User: The target is the DUF721 domain-containing protein from Barnesiella: MQRKETQSIGDILDEILQTQKLDIGLDGARARQAWQETMGEVVAQYTEQLSYEKGTLIVTLTSAILRNELFMCRSQIIQKLNDKIGRQTIQNIIFK

The starting nanobody, numbered sequentially along its chain, is: QVQLQESGGGLVQAGDSLRLSCAASGRTISRYSVGWFRQAPGKEREFVAGIYRSLGITHYADFVKGRFTISRDNVKNTVYLQMNSLKPEDTAVYYCAALSTILNIANEDTYDYWGQGTQVTVSS

Backbone model:
Amino acid sequence: MQRKETQSIGDILDEILQTQKLDIGLDGARARQAWQETMGEVVAQYTEQLSYEKGTLIVTLTSAILRNELFMCRSQIIQKLNDKIGRQTIQNIIFK
Amino acid sequence: QVQLQESGGGLVQAGDSLRLSCAASGRTISRYSVGWFRQAPGKEREFVAGIYRSLGITHYADFVKGRFTISRDNVKNTVYLQMNSLKPEDTAVYYCAALSTILNIANEDTYDYWGQGTQVTVSS
Repeated sequence: MQRKETQSIGDILDEILQTQKLDIGLDGARARQAWQETMGEVVAQYTEQLSYEKGTLIVTLTSAILRNELFMCRSQIIQKLNDKIGRQTIQNIIFK
Repeated sequence: QVQLQESGGGLVQAGDSLRLSCAASGRTISRYSVGWFRQAPGKEREFVAGIYRSLGITHYADFVKGRFTISRDNVKNTVYLQMNSLKPEDTAVYYCAALSTILNIANEDTYDYWGQGTQVTVSS
């Protein structure tokens, strides 16, 4: 009998909760990675700062023209980023 | 919806130049970022060059840097790929594609509209 097969329901629930806490803690990293992959190298060069807080991705851009262009595409960008992440991690984007 | 038609392909010798054209109809090409892609027999399609809408910023694949130039003529509603110093490994079908949003211009999966392609063959 392998030790793994005798886990209690409480042990299984604790493992699920730890996995969920890890996933939440990684949402910021997933959002940053998704930004780089989705928007590409050129947009990344214009991205001065990228931060994530509780469903909001905050993007600081060095070009006002690019900022306005991205703002006009905000809904499509959110959809593409979340598709890349595989879950509804980003609820809103703020372009500075 | 925009329709794209490539032209200007052909058979040339190594070291020659060619200019490909991507003529747009139905919509103004300035509304789109435009990318050039190529596919050699037995290979996956790969990014060559792109030009962003509005800003006109260009981006090139590493293998092309210095030899090819992408440009846009809004009056003729056409995007060009000037290809200089052609090599046999540049032999491929070249496609233009249009993207209506600002996304990764090098990622073929982001593009909404595609031309039919034009063959470029570079001999020894």

Advisor: The structures and binding effects that follow, however plausible, are computed rather than measured.

User: In the first trial, are the nanobody changes Y52→R and N104→E expected to enhance or reduce affinity?

Advisor: They are expected to reduce it sharply, so the starting design remains the incumbent. Y52 in CDR2 rests against target V42, while N104 in CDR3 hydrogen-bonds to the backbone of target E37, T38 and M39. The variant cannot be placed reliably, so either new charge could be responsible.

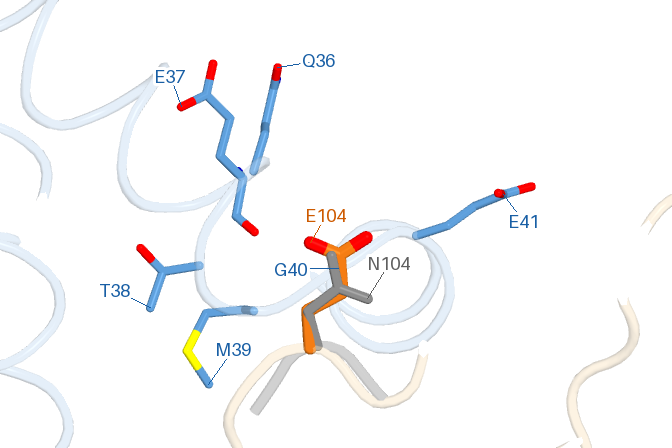
N104→E is overlaid on the earlier pose beside target Q36 to E41, with the old side chain gray, the new one orange and target residues blue. In every panel, a dashed line is a polar contact in that particular model; only those that persist from model to model count as bonds in the text.

User: Do I57→K and L103→M weaken or strengthen binding?

Advisor: They greatly weaken predicted binding. K57 in CDR2 keeps isoleucine's contact with target Y46 and adds V42. In CDR3, L103 lies against target K80, and methionine also reaches M39, Q76 and I77. Binder I102 gains contacts too, but L55 loses target I65. Placing a charge against a hydrophobic patch may be costly, though neither change is isolated.

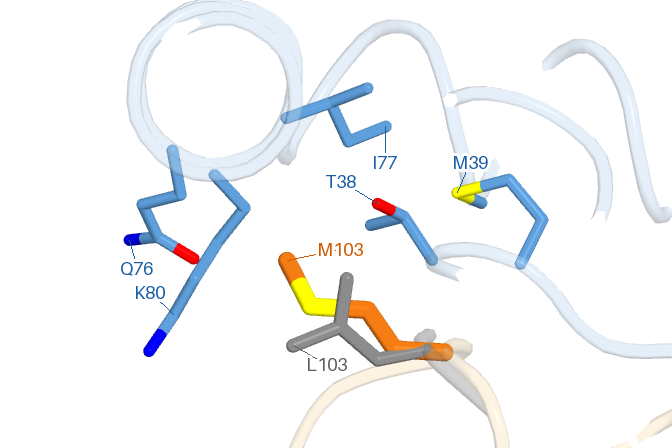
L103→M is shown with target M39, Q76, I77 and K80.

User: Does the version with I57→L and N104→Y bind better than the incumbent?

Advisor: No, it is predicted to be a far poorer binder. No dependable pose emerges to compare with I57 on target Y46 and N104 on target M39 and G40. Tyrosine may be too bulky where asparagine fits against the backbone.

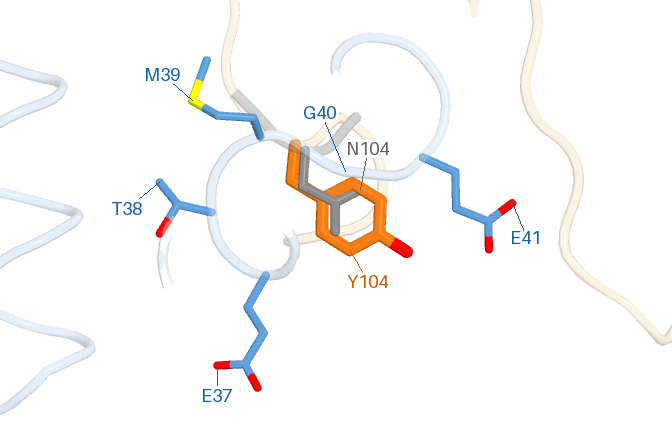
N104→Y is shown with target E37 to E41.

User: Should R53→Y with I102→L raise or lower affinity?

Advisor: The pair is expected to lower it greatly. R53 in CDR2 forms a salt bridge with target E69, whereas neutral tyrosine only grazes E69 and C73. L102 in CDR3 keeps isoleucine's contact with target L70 and adds E69. Hydrogen bonds from binder S54 to target E69 and from binder N104 to target M39 disappear. These polar losses plausibly outweigh the added packing.

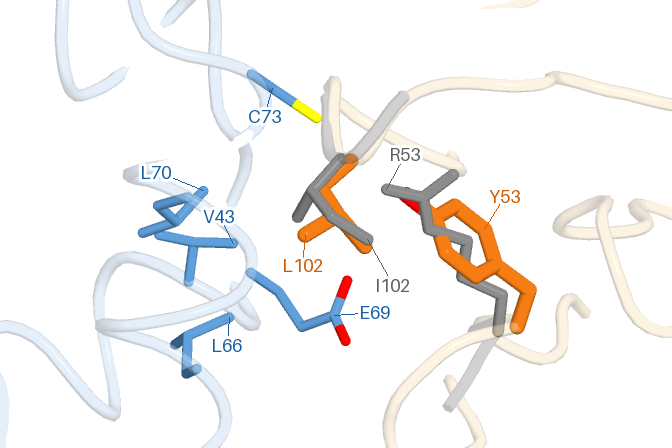
I102→L and R53→Y are shown with target L66, E69, L70 and C73.

User: Is binding weaker or stronger with S54→G and T110→N?

Advisor: It is predicted to be stronger, and this variant becomes the incumbent. Glycine in CDR2 gives up serine's hydrogen bond to target E69 and hardly meets that residue, but binder I102 now packs against it. N110 in CDR3 brushes target T38 and K80, where threonine has no lasting contact. Glycine may let its loop settle more comfortably, although either change could supply the gain.

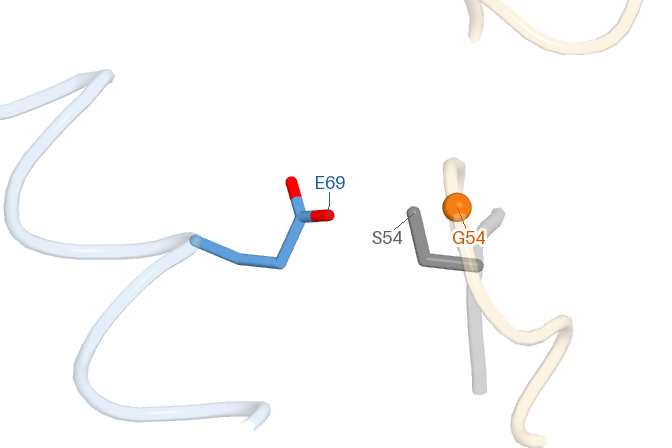
S54→G is shown with target E69.

User: Do T101→L and D109→S make a better binder?

Advisor: No, the two designs are predicted to be on par, and the incumbent stays. In CDR3, leucine extends threonine's contact with target C73 to Q76, without evident benefit. Neither aspartate nor serine at binder position 109 engages the target consistently.

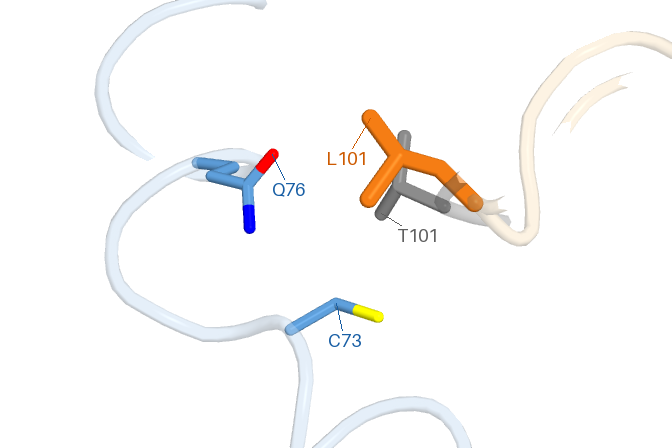
T101→L is shown with target C73 and Q76.

User: Are L55→I and T101→A expected to enhance or reduce affinity?

Advisor: They are expected to enhance it, and both join the incumbent. Position 55 in CDR2 still meets target I65, and binder position 101 still meets target C73. The contacts do not explain the gain.

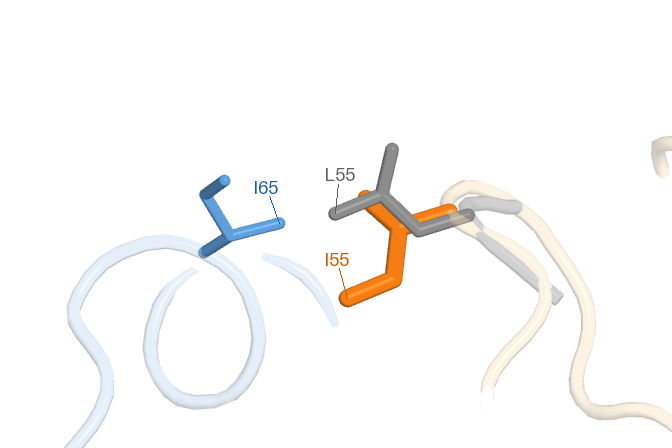
L55→I is shown with target I65.

User: Does L103→Y weaken or strengthen binding?

Advisor: It weakens predicted binding. Tyrosine keeps leucine's contact with target K80, adds Q76 and I77, and hydrogen-bonds to the Q76 backbone. Binder N110 also gains a hydrogen bond to K80. However, binder N104 no longer packs against target M39, suggesting that the ring gains its contacts at its neighbour's expense.

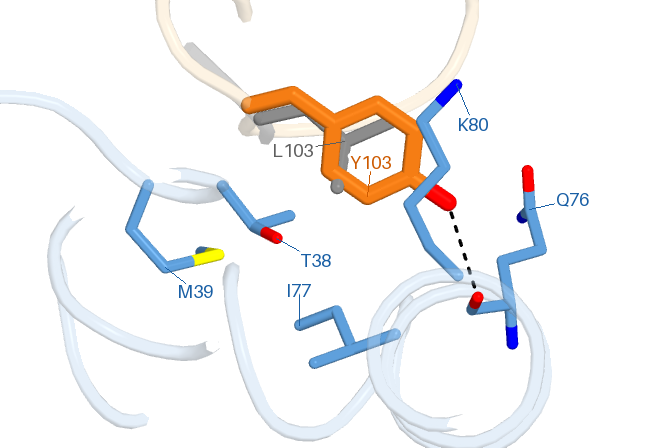
L103→Y is shown with target M39, Q76, I77 and K80.

User: Is the version with R53→H and I102→R a better binder?

Advisor: No, it is predicted to be much poorer, and its position on the target is uncertain. In the incumbent, R53 pairs with target E69, and I102 lies against target E69 and L70. Short, mostly neutral histidine probably cannot keep the salt bridge, while arginine may be ill suited to a largely hydrophobic site.

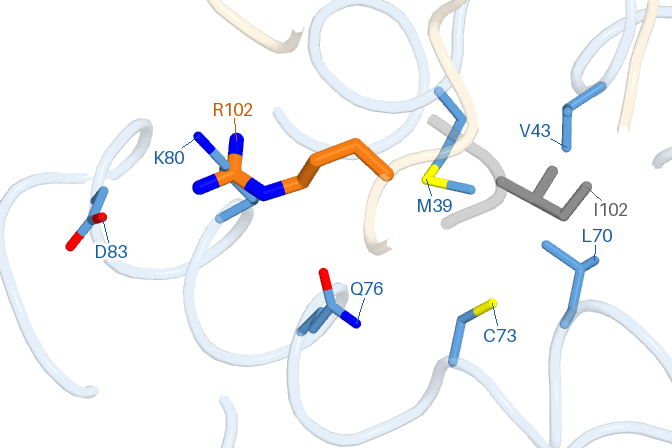
I102→R is overlaid on the earlier pose near target M39, V43, L70 and C73.

User: Should S100→I with L103→F raise or lower affinity?

Advisor: The pair is expected to lower it. S100 in CDR3 skims target C73 and Q76, while isoleucine finds no steady partner. F103 spreads beyond target K80 to T38, M39, Q76 and I77. As with tyrosine, binder N104 loses its packing against M39, which may reflect crowding by the ring.

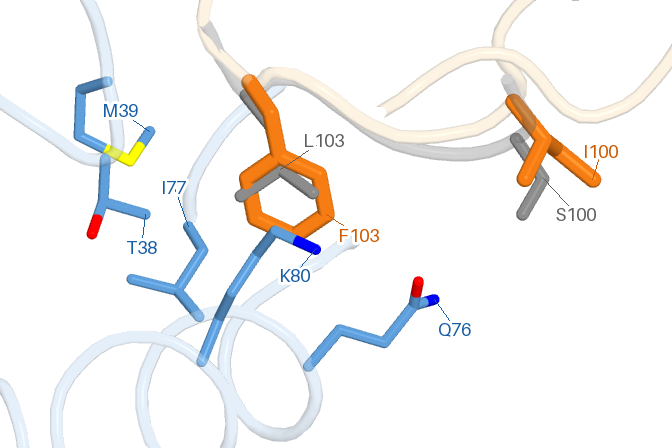
L103→F and S100→I are shown with target T38, M39, Q76, I77 and K80.

User: Do I55→L and L103→F weaken or strengthen binding?

Advisor: They weaken modelled binding. The restored L55 touches target I65, just as isoleucine does. F103 adds target T38, Q76 and I77 to leucine's K80 contact, and binder N104 again stops packing against target M39. That recurring loss casts suspicion on the ring, though the reversion may contribute.

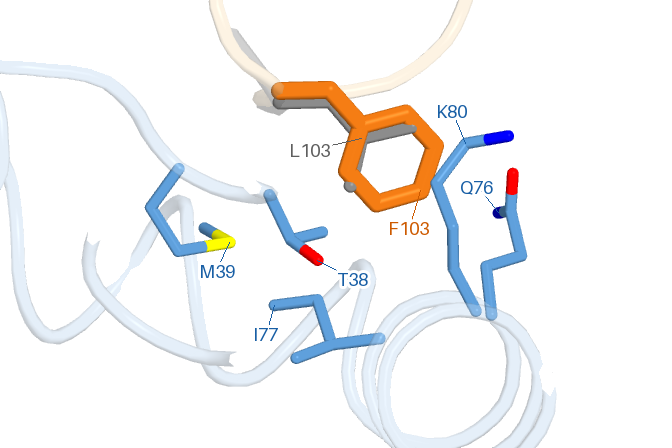
L103→F is shown with target T38, M39, Q76, I77 and K80.

User: Do I57→Y and I102→H give a better binder than the incumbent?

Advisor: No, they give a far poorer one in the predictions. Binder position 57 still meets target Y46, and 102 still meets target E69 and L70, so the contacts leave the drop unexplained. These sites may prefer isoleucine to larger, more polar rings.

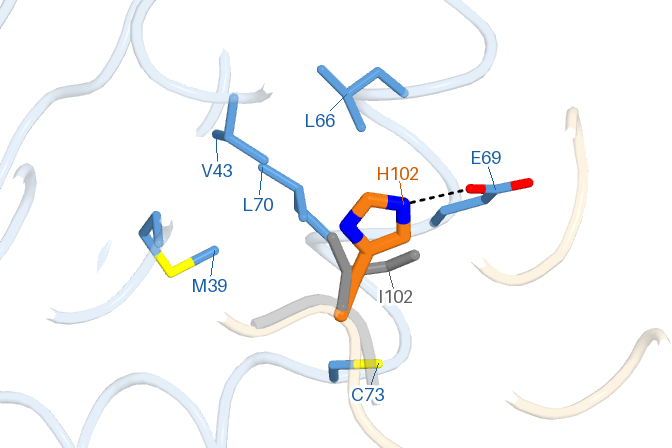
I102→H is shown with target V43, L66, E69 and L70.

User: Are Y52→F and L103→R expected to enhance or reduce affinity?

Advisor: They are expected to reduce it severely. One change removes a hydroxyl from the ring against target V42, and the other replaces the leucine against target K80 with a positive charge. Repulsion from that lysine is plausible, but there is no reliable pose to support it.

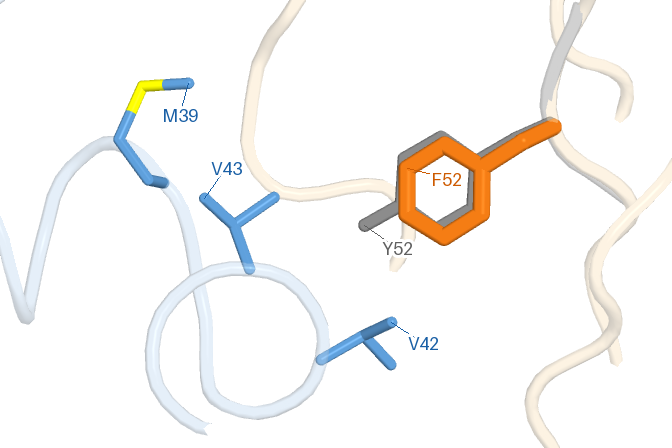
Y52→F is overlaid on the earlier pose near target M39, V42 and V43.

User: Is binding weaker or stronger with A101→V and I102→S?

Advisor: It is predicted to be much weaker. Valine keeps alanine's contact with target C73 and adds Q76, while binder Y52 and L103 pick up target V43 and M39, respectively. But S102 only grazes its surroundings, including target E69 and L70, where isoleucine packs. Losing that hydrophobic bulk is the likely cost.

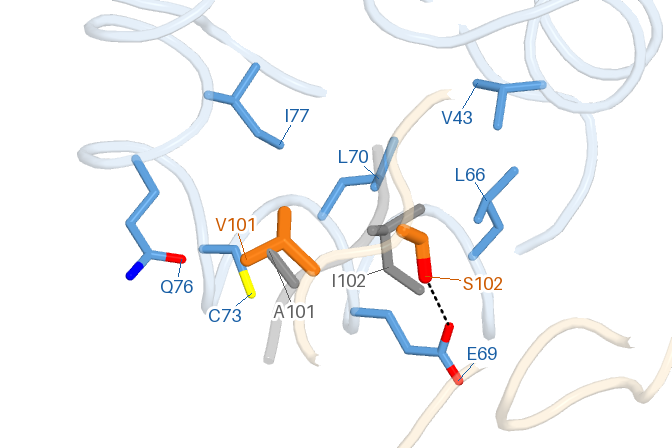
I102→S and A101→V are shown with target E69, L70, C73 and Q76.

User: Is the H59→E version a better binder?

Advisor: No, it is predicted to be poorer. H59 in CDR2 lies against target E41 and V42, and glutamate keeps only V42. Binder N104 also loses its backbone hydrogen bond with target M39. The histidine ring probably suits E41 better, and like charges may add a penalty.

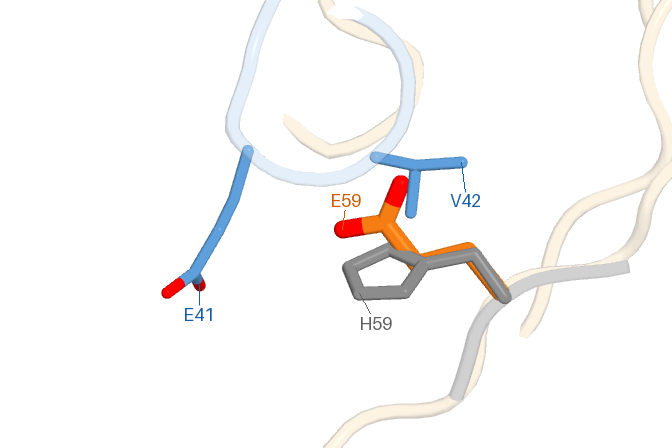
H59→E is shown with target E41 and V42.

User: Should H59→Q with N104→S raise or lower affinity?

Advisor: The pair is expected to lower it. Neutral Q59 also keeps target V42 and loses E41, suggesting that this contact depends on more than avoiding repulsion. S104 retains the backbone hydrogen bonds with target T38 and M39, but lacks asparagine's bond to E37 and its packing against M39 and G40. Either change could matter.

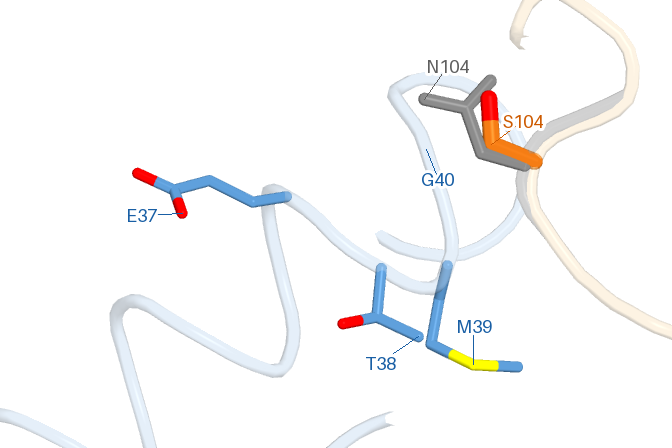
N104→S is shown with target E37 to G40.

User: Does L103→I weaken or strengthen binding?

Advisor: It weakens predicted binding. Isoleucine keeps the contact with target K80 and adds M39, so no lost contact accounts for this. Because it differs from leucine only in branching, the site appears sensitive to shape.

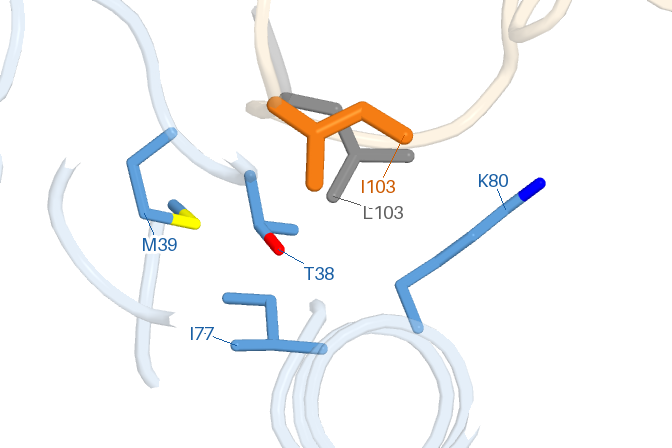
L103→I is shown with target T38, M39, I77 and K80.

User: Does G56→D make a better binder than the incumbent?

Advisor: Yes, it is predicted to bind better and becomes the incumbent. Neither glycine nor aspartate at this CDR2 position holds a contact with the target, but binder Y52 now reaches target V43. The effect may be indirect, through the loop's shape.

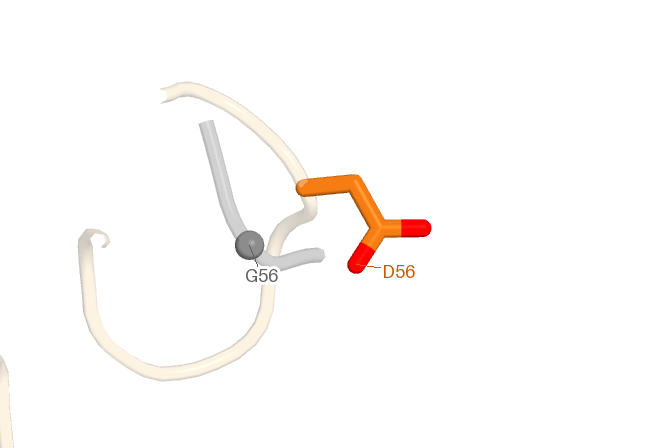
G56→D is shown with no target residue close enough to draw.

User: Which design is best overall?

Advisor: The best carries S54→G, L55→I, G56→D, T101→A and T110→N. It is predicted to bind far better than the start, with a confidently modelled interface.

Its sequence is: QVQLQESGGGLVQAGDSLRLSCAASGRTISRYSVGWFRQAPGKEREFVAGIYRGIDITHYADFVKGRFTISRDNVKNTVYLQMNSLKPEDTAVYYCAALSAILNIANEDNYDYWGQGTQVTVSS

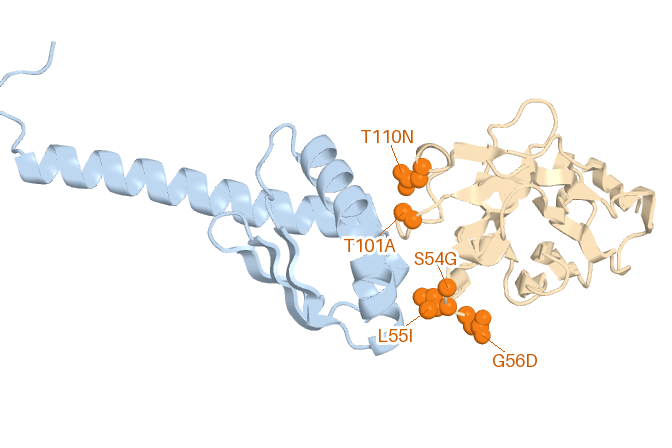
The whole final complex shows the target in pale blue and the binder in pale orange, with side chains that differ from the start as orange spheres.

User: What does this target want from a binder?

Advisor: The predictions favor close hydrophobic packing against its helices, with a few polar anchors. In CDR2, that means aromatic Y52 on target V42 and V43, aliphatic I55 on target I65 and L66, and I57 on target Y46. Positive R53 forms the salt bridge to target E69, and H59 hydrogen-bonds to target E41.

In CDR3, they favor small A101 against target C73 and Q76, hydrophobic I102 among target L66, E69, L70 and C73, leucine at 103 against target K80, and the compact amide of N104 along the target backbone from E37 to G40.

They argue against polar replacements at binder position 102, rings or altered branching at 103, and an acid at 59. Replacing Y52, R53, I57 or N104 also fares poorly, though, as with 102, that evidence comes only from paired changes. The predicted gains leave these anchors intact and come from modest changes elsewhere in the same loops, and extra contacts alone are a poor guide.